The target is Cmr5, a CRISPR type III-B/RAMP module-associated protein from Bacillota.

Target sequence: MKQVCEKENNKTKTEYRALVRSLPSMIQTNGFAAVIAFLYAKRLKNTPHQKVYQTIFDWLKQQGILNSSDKEFIEAVTKQNRDGYKRMTWETMSLLDWLKRFAEGMIEVEPIKRQEAE

Starting binder: MNKKNLSEEEKAVMRITLLLKIIHFILAGDPSSSEEKRRELKKFINSGIFKSPEVRKKLEDFLDELKENNWSDEEYEERGLEFIKKIRKEL

The two are predicted to dock like this:
């Protein structure tokens, strides 16, 4: 069976799904700031980490928690007080729940792994 | 495949990681009661990610200040955020 561009696309979608599924527990265990640091450290062009990092930043601006004029996510986080930090955490958890649902609808998982899990 | 030394880019990322860890420590925890967490942050500060002894000392002095003072939660937050604003310019 020959590999094609679609299979590389599915691999990328699988990585995105795995990432988005892991982040809520990381927030619960290590805190919102730790998750942002993790995504920041691994942000490369066209990676799932960069995509999720940017999605969170844009979402928090849309919710009015961060200023729409903010250009840099880390700097915007450093300006937040205790209430702002709690709001960022809450809204990010809500966003991640939505992203998990979207990722589950977009990504096919190999049937062999499903059968073995049963 | 030698990954023994961190690149300058990796060190820069680790400095941002430390900044975010300090923000979490100030905003989500009770720093006045957590000696273990303070010690962990000090080890991170001294892990070789900063070349400037002055920056390291400022960070350590701030952590000691948090321990030595009996600030209200509001004072703690205000002083912590002021420190973060100043130190960020030196990272």
């Amino acid at each position: 069976m020959k590999q094609v561009c679609e299979k590389e696309n599915n691999k990328t979608k699988t990585e995105y799904r795995a990432l988005v599924r892991s982040l809520p527990s990381m927030i619960q265990t290590n805190g919102f700031a730790a998750v942002i640091a993790f995504l920041y450290a691994k942000r490369l062009k066209n990676t799932p980490h960069q995509k999720v990092y940017q999605t969170i930043f844009d979402w928090l601006k849309q919710q009015g928690i961060l200023n729409s004029s903010d250009k840099e996510f880390i700097e915007a986080v450093t300006k937040q007080n205790r209430d702002g930090y709690k709001r960022m955490t809450w809204e990010t958890m809500s966003l991640l729940d939505w992203l998990k649902r979207f990722a589950e609808g977009m990504i096919e998982v190999e049937p062999i792994k499903r059968q073995e899990a049963e | 495949m030698n990954k023994k030394n961190l690149s300058e880019e990796e060190k820069a990322v680790m400095r941002i990681t430390l900044l975010l860890k300090i923000i979490h420590f100030i905003l989500a925890g009770d720093p006045s009661s957590s000696e273990e967490k303070r010690r962990e942050l000090k080890k991170f500060i001294n892990s070789g990610i900063f070349k400037s002894p002055e920056v390291r000392k400022k960070l350590e002095d701030f952590l000691d200040e948090l321990k030595e003072n009996n600030w209200s939660d509001e004072e703690y937050e205000e002083r912590g955020l002021e420190f973060i604003k100043k130190i960020r310019k030196e990272l």

All structures and rankings here are computed predictions, and none has been checked by experiment.

## Variant 1: G29Y, E77A, L81F

Binder G29 grazes target R82, while binder E77 touches target N81 and hydrogen-bonds to R82's backbone. Binder L81 also meets N81. What happens with G29Y, E77A and L81F?

Result: The variant ranks far worse than its parent, the starting design. No reliable complex is predicted, so the cause is unclear.

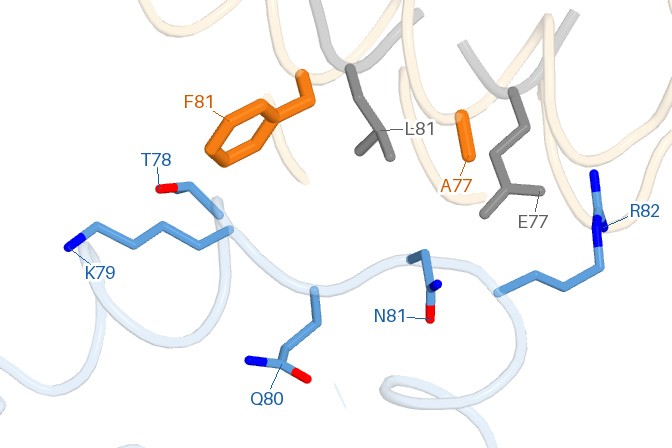
L81F and E77A overlaid on the parent's pose near target N81 and R82, with old side chains gray, new ones orange and target residues blue. The close-ups each come from a single predicted structure, whose polar contacts are dashed; only those that persist from model to model count as bonds in the text.

## Variant 2: V13M, E77Y

On the binder's first helix, V13 rests against target Y40 and A41; on its fourth, E77 meets target N81 and R82. How do the larger side chains of V13M and E77Y fare?

Result: The predicted effect is strongly negative, with no dependable placement on the target. Crowding at either site is possible.

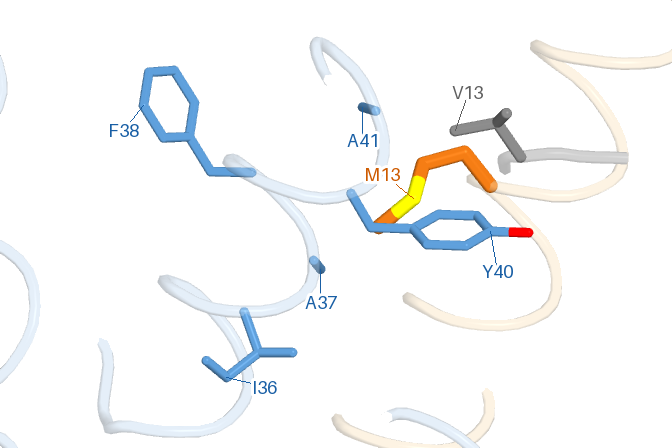
V13M overlaid on the parent's pose beside target Y40 and A41.

## Variant 3: I16F, L27M, G29M

Binder I16 touches target Y40 and I74, binder L27 lies against target N81, R82 and Y85, and the binder's loop residue G29 skims R82. What do I16F, L27M and G29M do?

Result: This combination ranks far worse. Its binding geometry is too uncertain to single out a mutation.

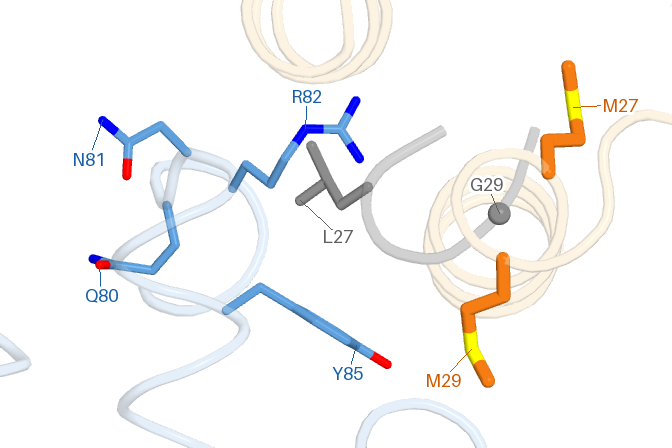
L27M and G29M on the parent's pose near target R82 and Y85.

## Variant 4: L27E, A28Q, R88K

Binder L27 contacts target N81, R82 and Y85, and its neighbor A28 brushes the same patch. Binder R88 meets target E75 and T78. What follows from L27E, A28Q and R88K?

Result: The predicted effect is large and negative, and the docking is uncertain. Placing a charge where leucine packed may be costly, though that mutation is not isolated.

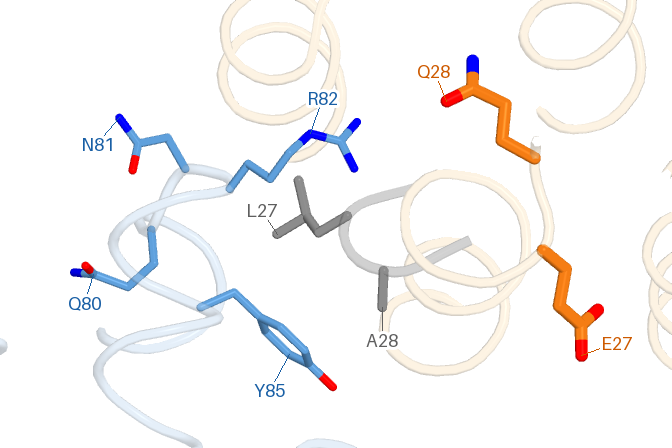
L27E and A28Q on the parent's pose beside target R82 and Y85.

## Variant 5: I16L, H24V

Binder I16 sits against target Y40 and I74, while binder H24 touches and hydrogen-bonds to target Y85. How does the design respond to I16L and H24V?

Result: It ranks far worse, without a trustworthy complex. Valine cannot make histidine's side-chain hydrogen bond, which may matter, but I16L could also contribute.

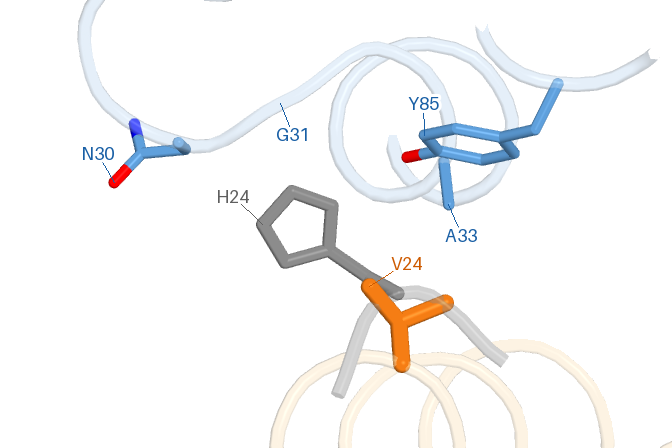
H24V on the parent's pose near target G31 and Y85.

## Variant 6: A28I, Y76E

Binder A28 lightly touches target R82 and Y85, and binder Y76 just reaches R82. What comes of A28I and Y76E?

Result: The ranking is about the same, and the parent stays. Binder I28 now contacts target Y85 and K86, but contacts elsewhere with target I36, T78 and R82 drop away, perhaps offsetting that gain. Binder E76 has no stable partner on the target.

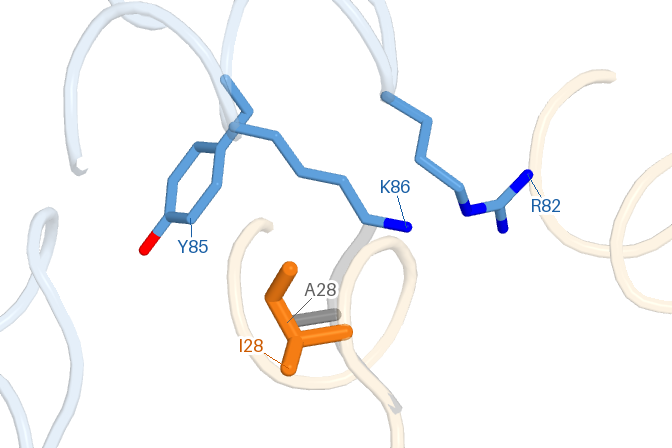
A28I beside target R82, Y85 and K86.

## Variant 7: L19R, R88E

Binder L19 and R88 both touch target T78, and R88 also meets target E75. What if L19R adds a charge while R88E reverses one?

Result: The variant ranks far worse and has no convincing bound arrangement. Repulsion between binder E88 and target E75 is one possible cause.

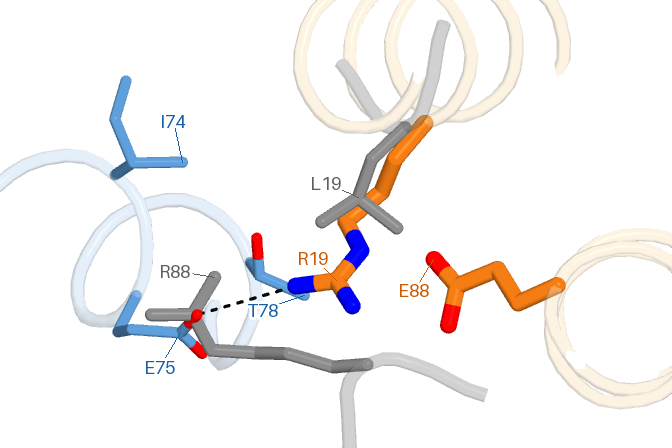
L19R and R88E near target E75 and T78.

## Variant 8: L27F, L81R

Binder L27 lies against target N81, R82 and Y85, with binder L81 also touching N81. Where do L27F and L81R leave the design?

Result: It ranks better and becomes the parent. Binder F27 keeps leucine's contacts and reaches target Q80, while binder R81 still meets N81. Binder L19 loses touch with target T78. The broad aromatic ring may cover this patch more fully, but either mutation could supply the gain.

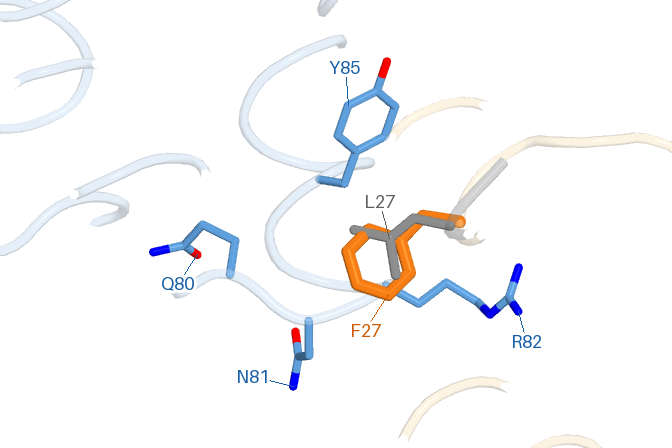
L27F among target Q80, N81, R82 and Y85.

## Variant 9: V13E, T17F, Y76R

Binder V13 contacts target Y40 and A41, binder T17 sits on target A37, and binder Y76 grazes target R82. What is the effect of V13E, T17F and Y76R?

Result: The predicted effect is strongly negative, with no reliable complex. The new charge and bulk on the first helix may not fit this parent's packing.

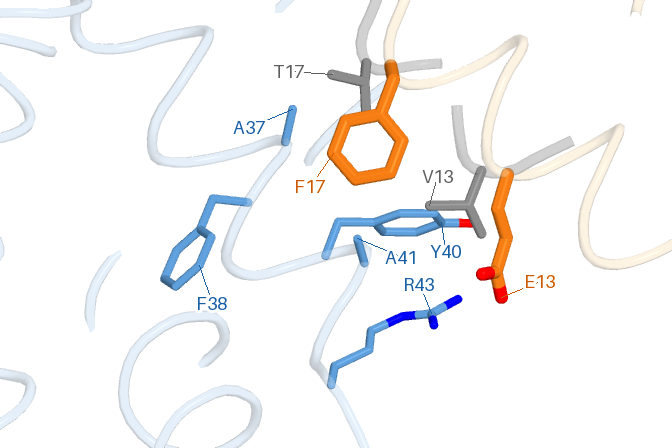
V13E and T17F near target A37, Y40 and A41.

## Variant 10: T17F, L20G

Binder T17 touches target A37, while binder L20 nestles among target A33, I36, A37, I74 and V77. What happens when T17F adds a ring and L20G removes a side chain?

Result: The pair ranks far better and is carried forward. Binder F17 lies against target N30, A34 and F38, and binder G20 forms a backbone-to-backbone hydrogen bond with A34. Binder K21 gains a hydrogen bond to N30, and binder I16 shifts from target I74 to A37 and A41.

Glycine probably lets the helix approach closely enough to seat the ring. That would fit variant 9, where T17F ranks poorly with L20 still present, although other mutations complicate the comparison.

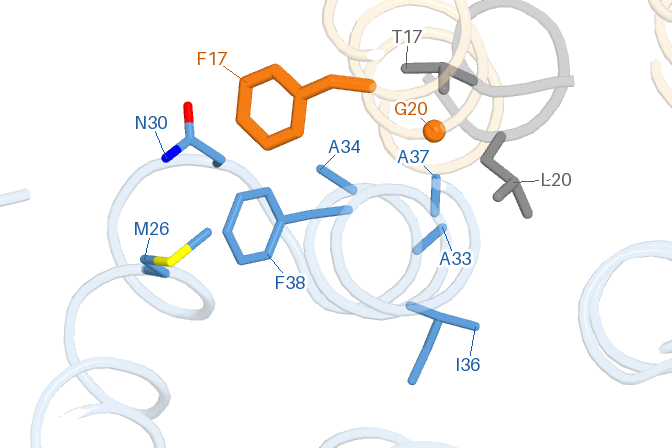
L20G and T17F beside target N30, A34, A37 and F38.

## Variant 11: V13I, D73S, R88E

Binder V13 now touches target A41 and K42. Binder D73 and R88 form salt bridges with target R82 and E72, respectively. How do V13I, D73S and R88E compare?

Result: The variant ranks worse. Binder I13 keeps only A41, and binder S73 and E88 make no lasting target contact. Losing the salt bridges is a plausible explanation.

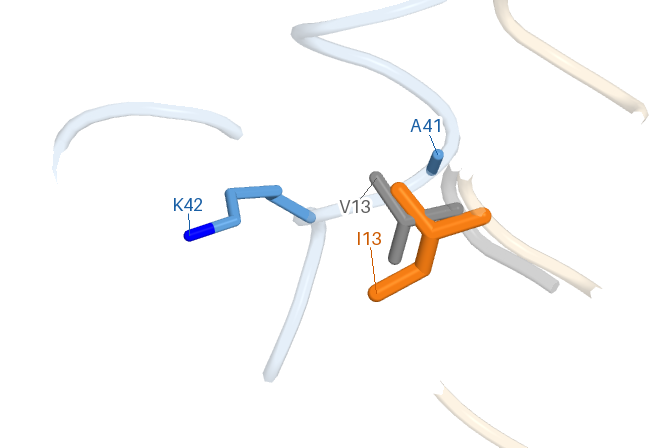
V13I beside target A41 and K42.

## Variant 12: V13E, Y76R, E77Q

Binder V13 meets target A41 and K42, binder Y76 skims target R82, and binder E77 touches target N81 and hydrogen-bonds to R82's backbone. What do V13E, Y76R and E77Q bring?

Result: The predicted effect is positive, making this the new parent. Binder E13 keeps A41 and forms a salt bridge with K42. Binder Q77 retains only N81, binder R76 has no steady target partner, and binder I84 gains contact with target T78.

The new charge pair may explain the gain, though it is not isolated. V13E and Y76R also appear in variant 9, so their value seems to depend on the surrounding sequence.

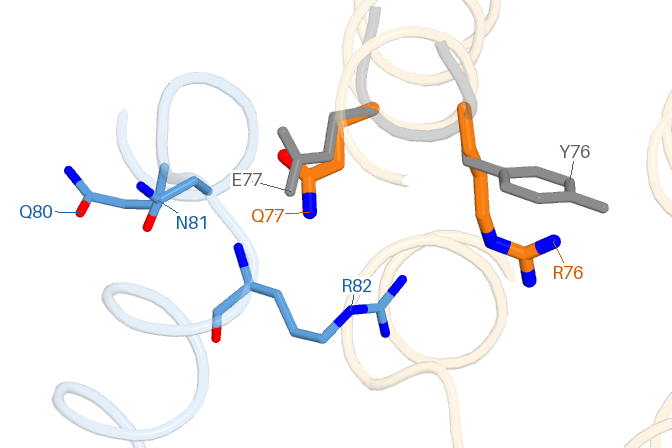
E77Q and Y76R near target N81 and R82.

## Variant 13: F17H, G20R

Binder F17 covers target N30, A34 and F38, and binder G20 hydrogen-bonds to A34's backbone. What changes with F17H and G20R?

Result: The design ranks far worse and cannot be placed with confidence. Arginine probably obstructs the close approach, and histidine offers less hydrophobic surface than phenylalanine.

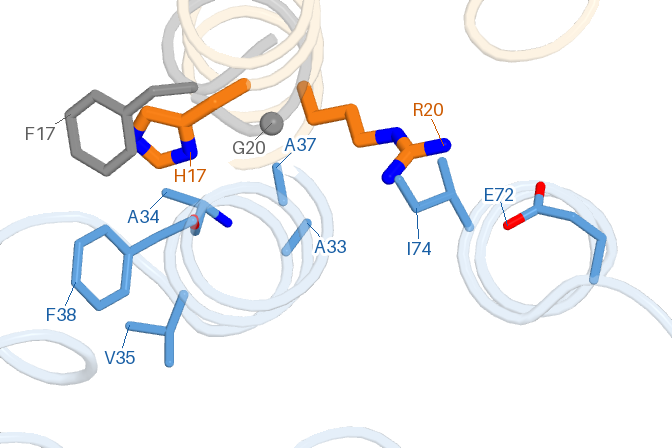
F17H and G20R on the parent's pose near target A34, A37 and F38.

## Variant 14: Q77V, E90R

Binder Q77 touches target N81, while binder E90 has no consistent target contact. Do Q77V and E90R shift the ranking?

Result: The predicted effect is roughly neutral, so the parent is kept. Binder V77 meets target R82 instead, and binder R90 stays uninvolved. Position 77 appears fairly tolerant in this parent.

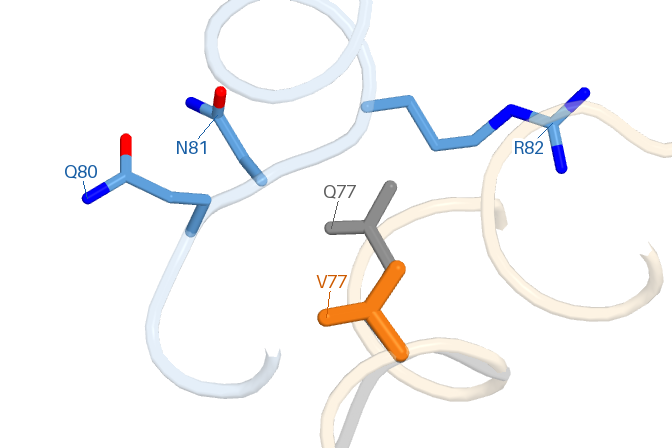
Q77V beside target Q80, N81 and R82.

## Variant 15: I23N, F27Q

Binder I23 rests on target A33 and T78, and binder F27 spans target T78, Q80 and Y85. How do the polar replacements I23N and F27Q perform?

Result: They rank worse. Binder N23 hydrogen-bonds to T78 and binder Q27 to the backbone of target V77, but binder R88 loses its salt bridge to target E72. The new hydrogen bonds may not repay that loss and the cost of stripping water from the amides.

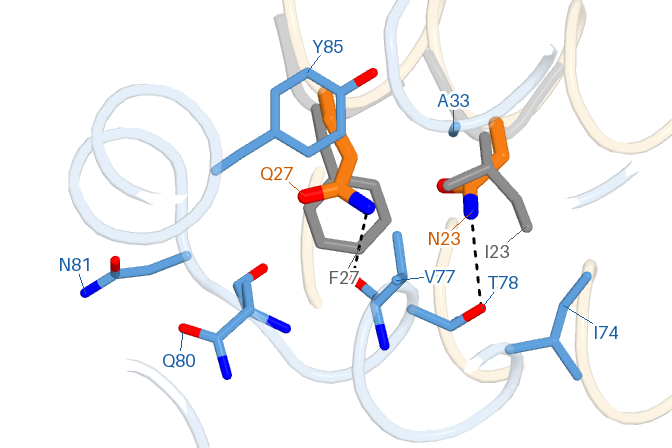
F27Q and I23N near target A33, V77, T78 and Y85.

## Variant 16: F17L, F27L, R88I

Binder F17 contacts target N30, A34 and F38, binder F27 meets target T78, Q80 and Y85, and binder R88 pairs with target E72. What do F17L, F27L and R88I yield?

Result: The predicted effect is strongly negative. Binder L17 keeps only F38, binder L27 keeps only Y85, and binder I88 has no steady target contact. The hydrogen bond from binder G20 to target A34 also disappears. Reduced packing and the missing salt bridge may both contribute.

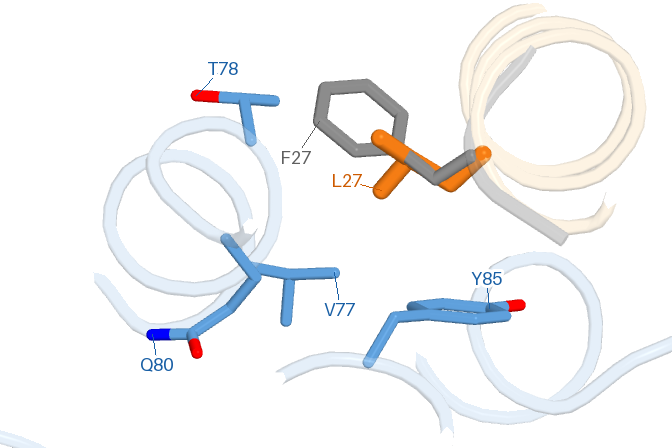
F27L beside target T78, Q80 and Y85.

## The best design

Variant 12 is the best overall and ranks far better than the start. It carries V13E, T17F, L20G, L27F, Y76R, E77Q and L81R.

Final binder: MNKKNLSEEEKAEMRIFLLGKIIHFIFAGDPSSSEEKRRELKKFINSGIFKSPEVRKKLEDFLDELKENNWSDEERQERGREFIKKIRKEL

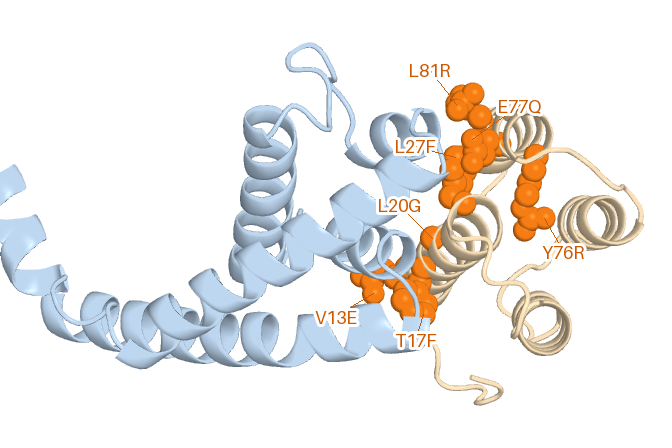
The whole final complex, with the target pale blue, the binder pale orange and side chains that differ from the start as orange spheres.

## What Cmr5 wants from a binder

The predictions favor a first helix that lies close to the target, with glycine at binder position 20 against target A34. They favor phenylalanine on either side, at binder position 17 against target F38 and at 27 against target Y85. Between these, the best design keeps hydrophobic I23 and the H24 hydrogen bond to target Y85.

Around this core, the models favor complementary charges: binder E13 with target K42, binder D73 with target R82, and binder R88 with target E72. Binder position 77 accepts glutamine or valine in this setting.

Because the mutations come in groups, each single-position preference is an inference. On the binder, the predictions argue against bulk at 20 alongside F17, smaller or polar replacements for the phenylalanines, a polar residue at 23, and giving up H24 or the salt bridges.